# Mutating a Minibinder Against a Rubrobacteraceae RNA-Binding Protein

The starting design is an 84-residue helical minibinder that lays its fourth helix across the strands of its target, an RNA-binding protein from Rubrobacteraceae.

Target sequence: MRTMPGEAMLRVGNVRDEAAMESVRDALDRLGVNYEHVRSEPDDDRFPQTAFFYVPDDSAGDVERALAGLSGEHGFDAEVL

Starting design: SRSLEEFLEEYSKKYPELRPVMEEFKKRAFSSERELDYNELYKLFEEIAEKYGVKIKEEMLEDIQFYIFLVMRDARNLRRALNQ

The middle of helix 4 covers a largely hydrophobic patch formed by target M9, V38, F52 and L81. On one side, binder E62 forms a salt bridge with target R11. On the other, binder R76 pairs with target E7 and E36, and binder R80 with target E7.

All structures and binding effects here are computed rather than measured. Each mutant is made from, and compared with, the template, meaning the best design so far. Target residues are labelled as such, and all others belong to the binder.

## F66T

If F66T is adopted, is it worth keeping for predicted binding?

Result: Not especially; predicted binding barely changes. In helix 4, F66 rests against target R11 and L81. Threonine gives up the leucine but hydrogen-bonds to the arginine. That bond may offset the losses, which include the E62 salt bridge and the packing of R2 and M72. The template stays.

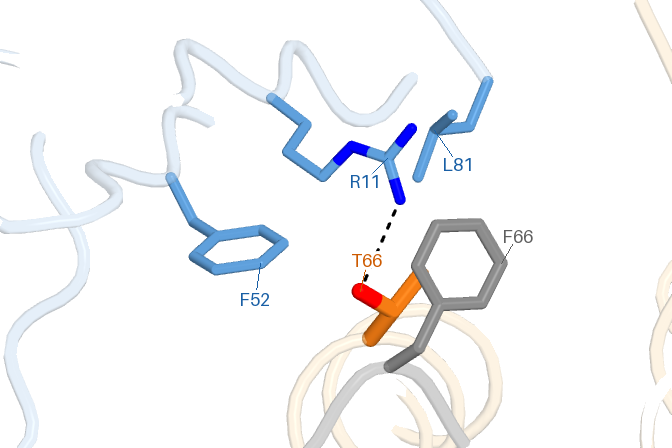
F66T, with the old side chain in gray, the new one in orange, and target R11, F52 and L81 in blue. Throughout, dashed lines are the polar contacts of just the one model drawn; a bond that most other predictions lack is treated as absent in the text.

## R2M

Is R2M bad news for modelled binding?

Result: Yes, it is bad news. In the template, R2 sits in the opening loop and leans on target L81. Methionine keeps a long side chain but removes the charge, and the mutant cannot be placed reliably on the target, so the cause is unclear.

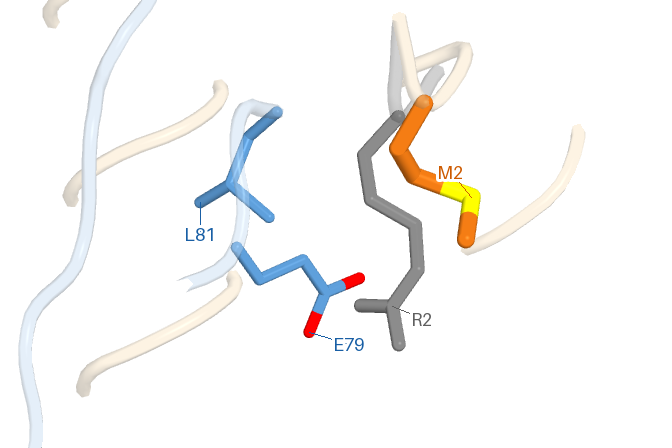
R2M beside target E79 and L81.

## F69Q/Q84I

Up, down or flat: expected binding after F69Q/Q84I?

Result: Down. F69, in helix 4, ordinarily covers target M9, V38 and F52, while the terminal Q84 touches target T3. The mutant has no dependable binding pose. A polar amide may suit the hydrophobic patch poorly, but neither mutation can be blamed separately.

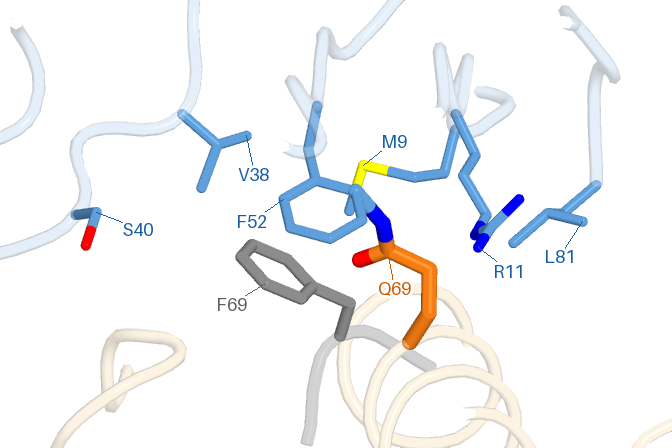
F69Q among target M9, R11, V38, S40, F52 and L81.

## R76Y

Going by the prediction, is R76Y worth keeping?

Result: No, computed binding declines. R76, in helix 4, forms salt bridges with target E7 and E36 and lies against target Y54. A neutral tyrosine cannot pair charges with those acids, which is a plausible cause, although the mutant's placement is too uncertain to show its contacts.

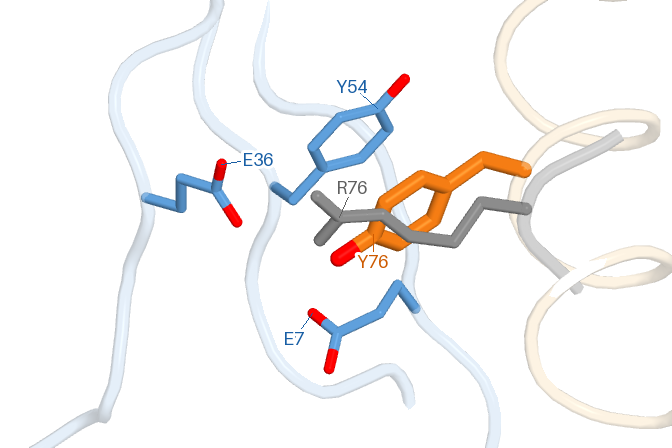
R76Y with target E7, E36 and Y54.

## R80K

Does R80K spell bad news for predicted binding?

Result: No, neither good nor bad. Near the end of helix 4, lysine makes the same salt bridge to target E7 as arginine, suggesting that either positive side chain serves. The starting design remains the template.

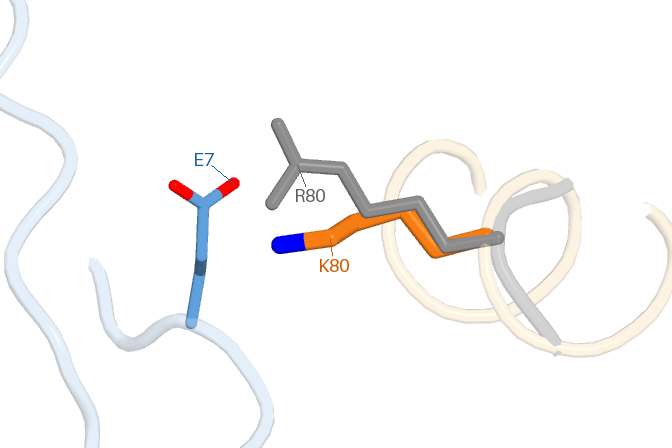
R80K next to target E7.

## F66S/R76K

Is modelled binding up, down or flat after F66S/R76K?

Result: Flat. S66 trades the ring's packing for a hydrogen bond to target R11 and contact with target F52, while K76 holds none of the arginine's partners steadily. F7 replaces R2 and L70 against target L81, and E62 loses its salt bridge but hydrogen-bonds to target T50. Gains and losses may cancel, and neither mutation is kept.

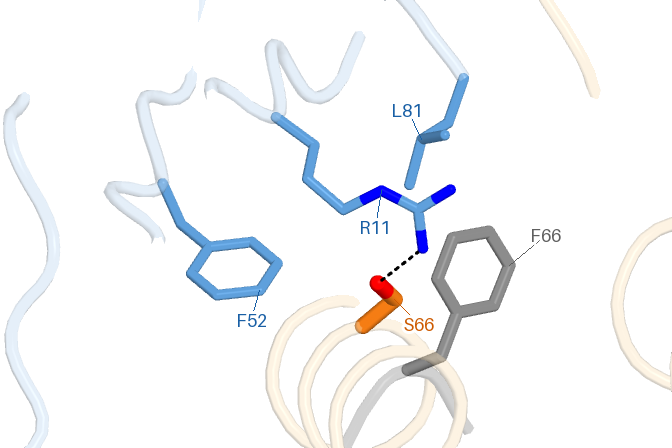
F66S with target R11, F52 and L81.

## F69A

If F69A is adopted, does predicted binding justify keeping it?

Result: Yes, predicted binding improves greatly. Phenylalanine touches target M9, V38 and F52, whereas alanine reaches only the last of these. M72 also loses its backbone hydrogen bond to target Y54, and E35 comes near the like-charged target E36.

These contacts alone do not explain the gain. One inference is that the ring is too bulky for the middle of the interface, and a methyl group lets helix 4 settle more comfortably on the strands. F69A enters the template.

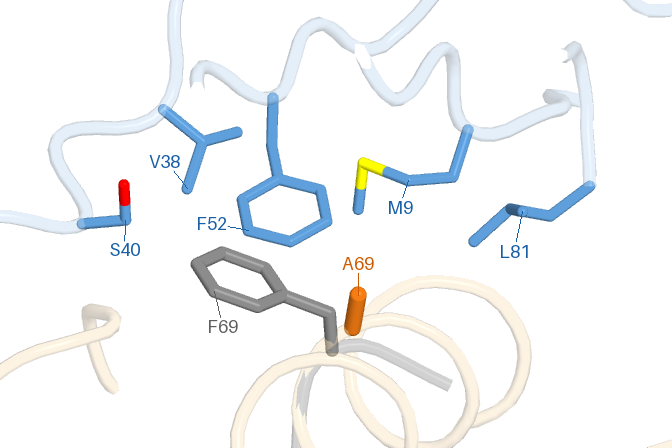
F69A among target M9, V38, S40, F52 and L81.

## L61K

Is L61K bad news for expected binding?

Result: Yes, expected binding weakens. Neither leucine nor lysine at this helix 4 position keeps a steady contact with the target, so the interface offers no explanation. Replacing a hydrophobic side chain with a charged one might disturb the binder's own packing.

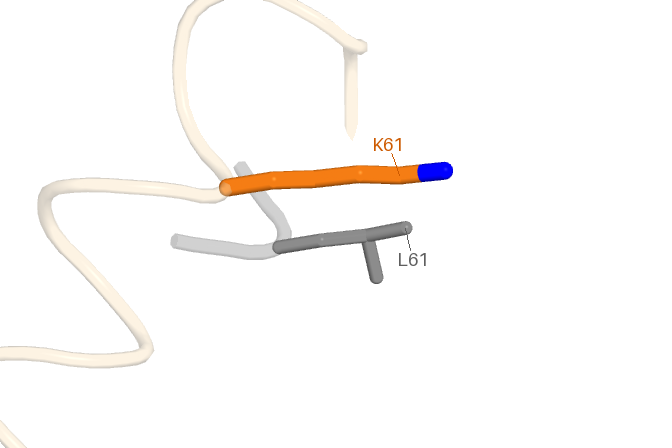
L61K, with no target residue near enough to be drawn.

## M72S/R80H

Up, down or flat: computed binding after M72S/R80H?

Result: Down, by a wide margin. In helix 4, M72 nestles against target V38, whereas serine instead hydrogen-bonds to target Y54. Histidine at 80, shorter than arginine and mostly neutral, only grazes target E7. Losing the hydrophobic contact, the salt bridge or both could account for the fall.

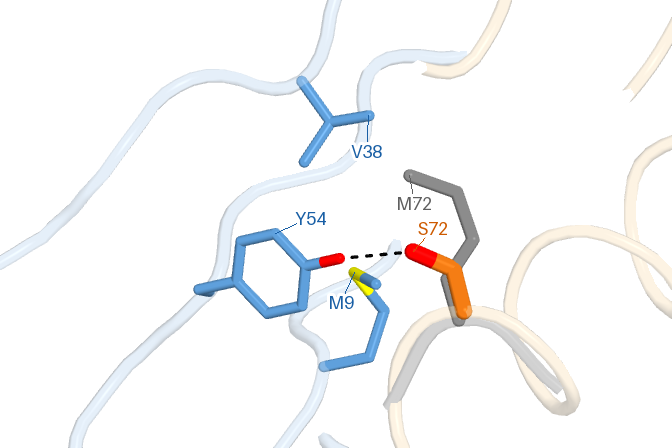
M72S near target M9, V38 and Y54.

## E62Y

Would E62Y be worth keeping for modelled binding?

Result: No, modelled binding declines sharply. Tyrosine still lies against target R11 but cannot form the glutamate's salt bridge. Other mutants lose that bridge without harm, so the bulk of the ring at this part of helix 4 may matter more than the missing charge.

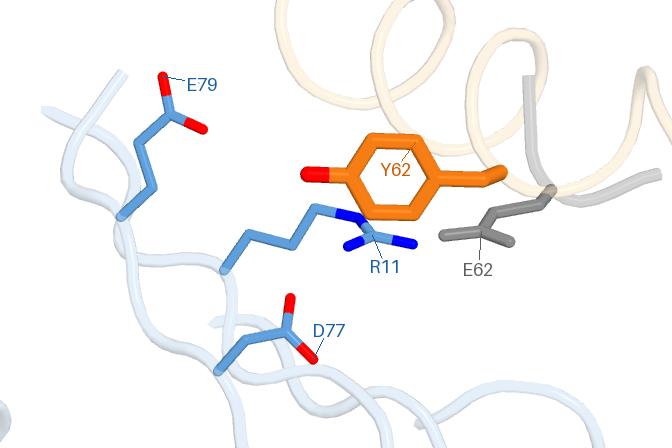
E62Y with target R11, D77 and E79.

## E35L

Does E35L mean bad news for predicted binding?

Result: Yes, very bad news. E35 lies in a loop close to target E36, and leucine removes that like-charge pairing without making a lasting contact of its own. Less repulsion would normally help, so the contacts leave this outcome unexplained. The loop may need a polar residue for its own shape.

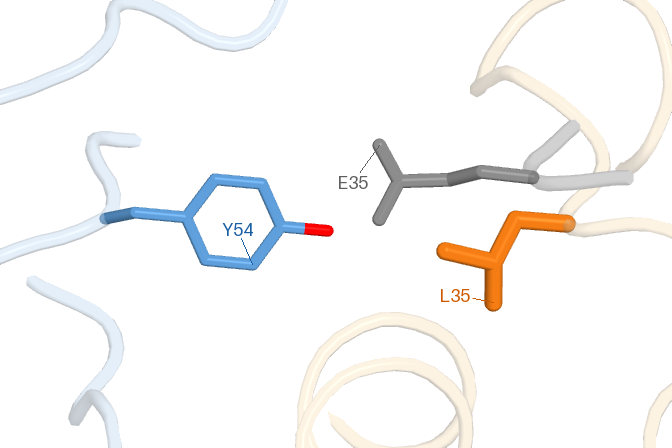
E35L near target Y54.

## N39L

Does expected binding go up, go down or stay flat with N39L?

Result: It stays flat. N39, in helix 3, only brushes target S40, E41 and P42, while leucine packs against them. Q65 also gains a hydrogen bond to target T50. The largely polar target loop may offer little reward for hydrophobic contact, and the mutation is not kept.

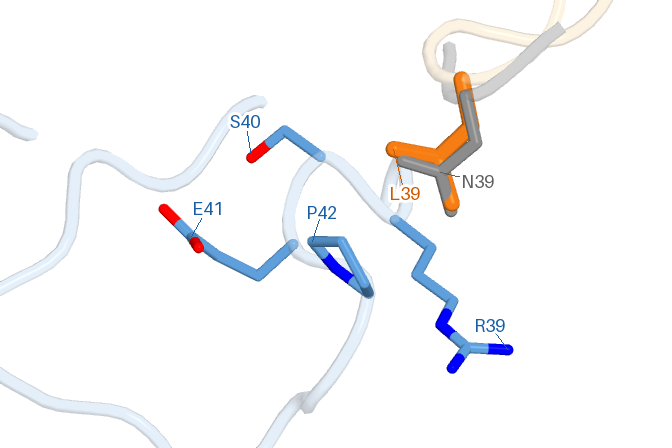
N39L alongside target R39, S40, E41 and P42.

## R76Y with A69 in place

If R76Y is made in the current template, do the predictions favor keeping it?

Result: No, predicted binding declines steeply. Tyrosine sits against target E7 and Y54 and hydrogen-bonds to target E36, and R73 and N77 add some packing. The arginine's salt bridges are gone, however, and neutral contacts appear to be a poor substitute beside these acids.

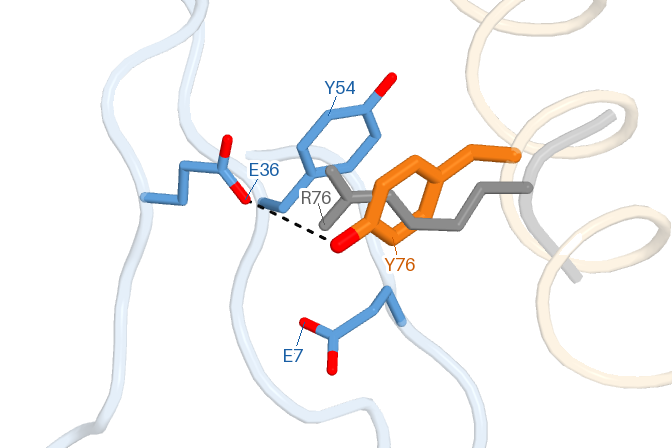
R76Y beside target E7, E36 and Y54.

## F66T/R80K

Is F66T/R80K bad news for computed binding?

Result: No, it is good news. T66 exchanges aromatic packing for a hydrogen bond to target R11, and K80 lies along target E7 while keeping the salt bridge. Y38 now reaches target V38, A69 target M9, and N77 target E7. E35 is no longer near target E36, although the salt bridges from E62 to target R11 and from R76 to target E7 also disappear.

Each mutation alone is neutral in the starting design, so the benefit may depend on their pairing, on A69, or on both. The two join F69A in the template.

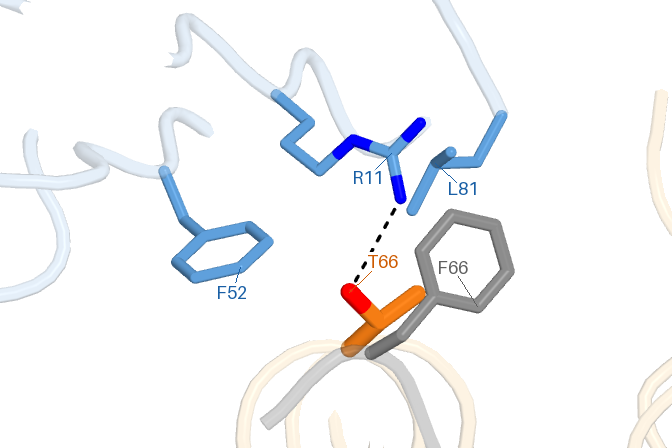
F66T beside target R11, F52 and L81.

## T66W/R76Q

Up, down or flat: modelled binding after T66W/R76Q?

Result: Far down. Tryptophan replaces the small hydroxyl-bearing side chain that bonds to target R11, and glutamine removes the charge that pairs with target E36. No trustworthy arrangement of the complex emerges, so crowding at 66 and lost attraction at 76 remain only possibilities.

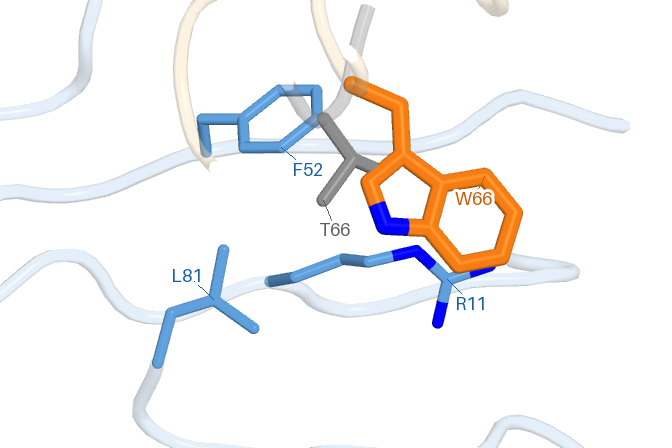
T66W with target R11, F52 and L81.

## Q65Y/R73I

If Q65Y/R73I is adopted, is it worth keeping for expected binding?

Result: No, expected binding drops heavily. Both positions are in helix 4. Y65 meets target F52, as glutamine does. I73 keeps contact with target A8 and M9 and adds target E7 and Y54, but it cannot make the arginine's hydrogen bond to the backbone of target L81. That loss may be costly, though the larger residue at 65 could also be responsible.

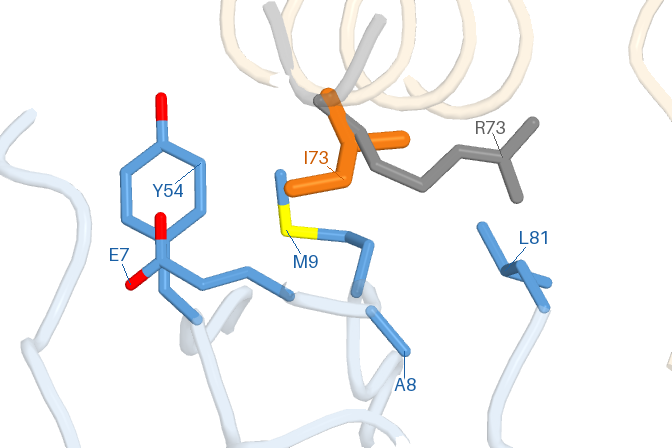
R73I among target E7, A8, M9, Y54 and L81.

## R28K/A69M

Is R28K/A69M bad news for predicted binding?

Result: Yes, predicted binding weakens. Position 28, in helix 2, has no stable contact with the target in either form. M69 adds target V38 to alanine's partners, target M9 and F52, while Y38 loses its own contact with that valine. This fits a preference for a small residue at 69, although an effect of R28K cannot be excluded.

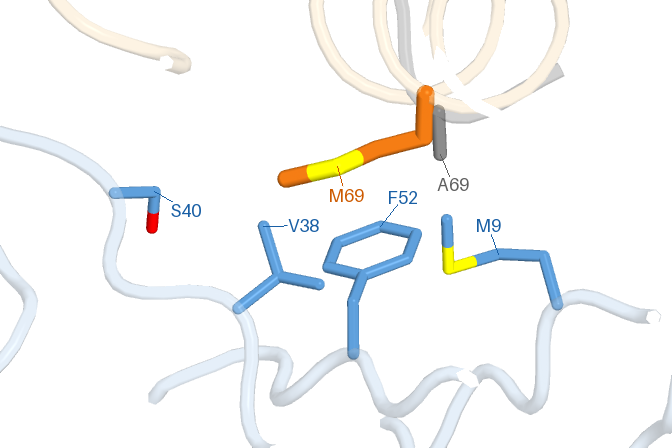
A69M among target M9, V38, S40 and F52.

## L70A

Is computed binding up, down or flat after L70A?

Result: Up. L70, in helix 4, presses against target L81, which alanine hardly reaches. F7, from helix 1, now meets that leucine, and E62 gains a hydrogen bond to target T50. The shorter side chain may leave room for a better overall fit. L70A is carried forward.

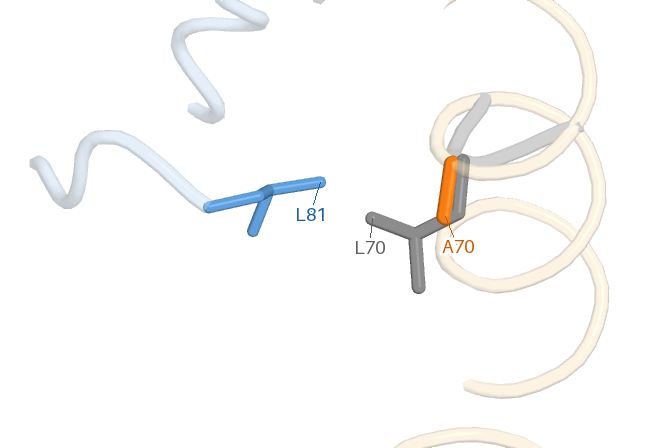
L70A next to target L81.

## The best design: F66T/F69A/L70A/R80K

This design ranks far above the start in predicted binding, and its interface is modelled with confidence.

Final sequence: SRSLEEFLEEYSKKYPELRPVMEEFKKRAFSSERELDYNELYKLFEEIAEKYGVKIKEEMLEDIQTYIAAVMRDARNLRKALNQ

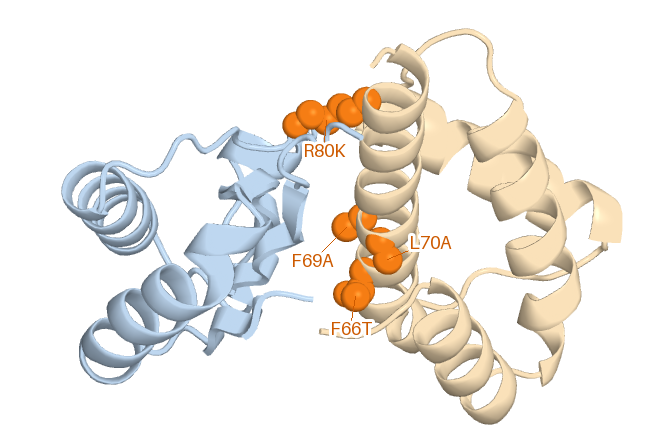
The whole final complex, with the target in pale blue, the binder in pale orange, and side chains that differ from the start as orange spheres.

## What this target wants from a binder

The predictions favor a helix with small side chains where it crosses the middle of the target's strands: alanine at 69 over target M9 and F52, and alanine at 70 beside target L81. Threonine at 66 supplies a hydrogen bond to target R11, though a gain appears only alongside K80 and A69. Larger residues surround this center, with F7 on target L81, Y38 and M72 on target V38, and Q65 on target F52.

Toward the target's acidic edge, the favored designs carry positive charge: arginine at 76 for target E36, and lysine or arginine at 80 for target E7. They also keep side chains that can hydrogen-bond to the target's backbone, R73 at target L81 and N77 at target E7.

The predictions disfavor phenylalanine at 69 and tyrosine at 62 or 76. Paired mutations suggest, less firmly, avoiding glutamine or methionine at 69, tryptophan at 66, serine at 72, and neutral replacements at 73 or 80. R2, E35 and L61 are best retained, even though the contacts do not show why. Against this target, extra side-chain contact alone is a poor guide to better predicted binding.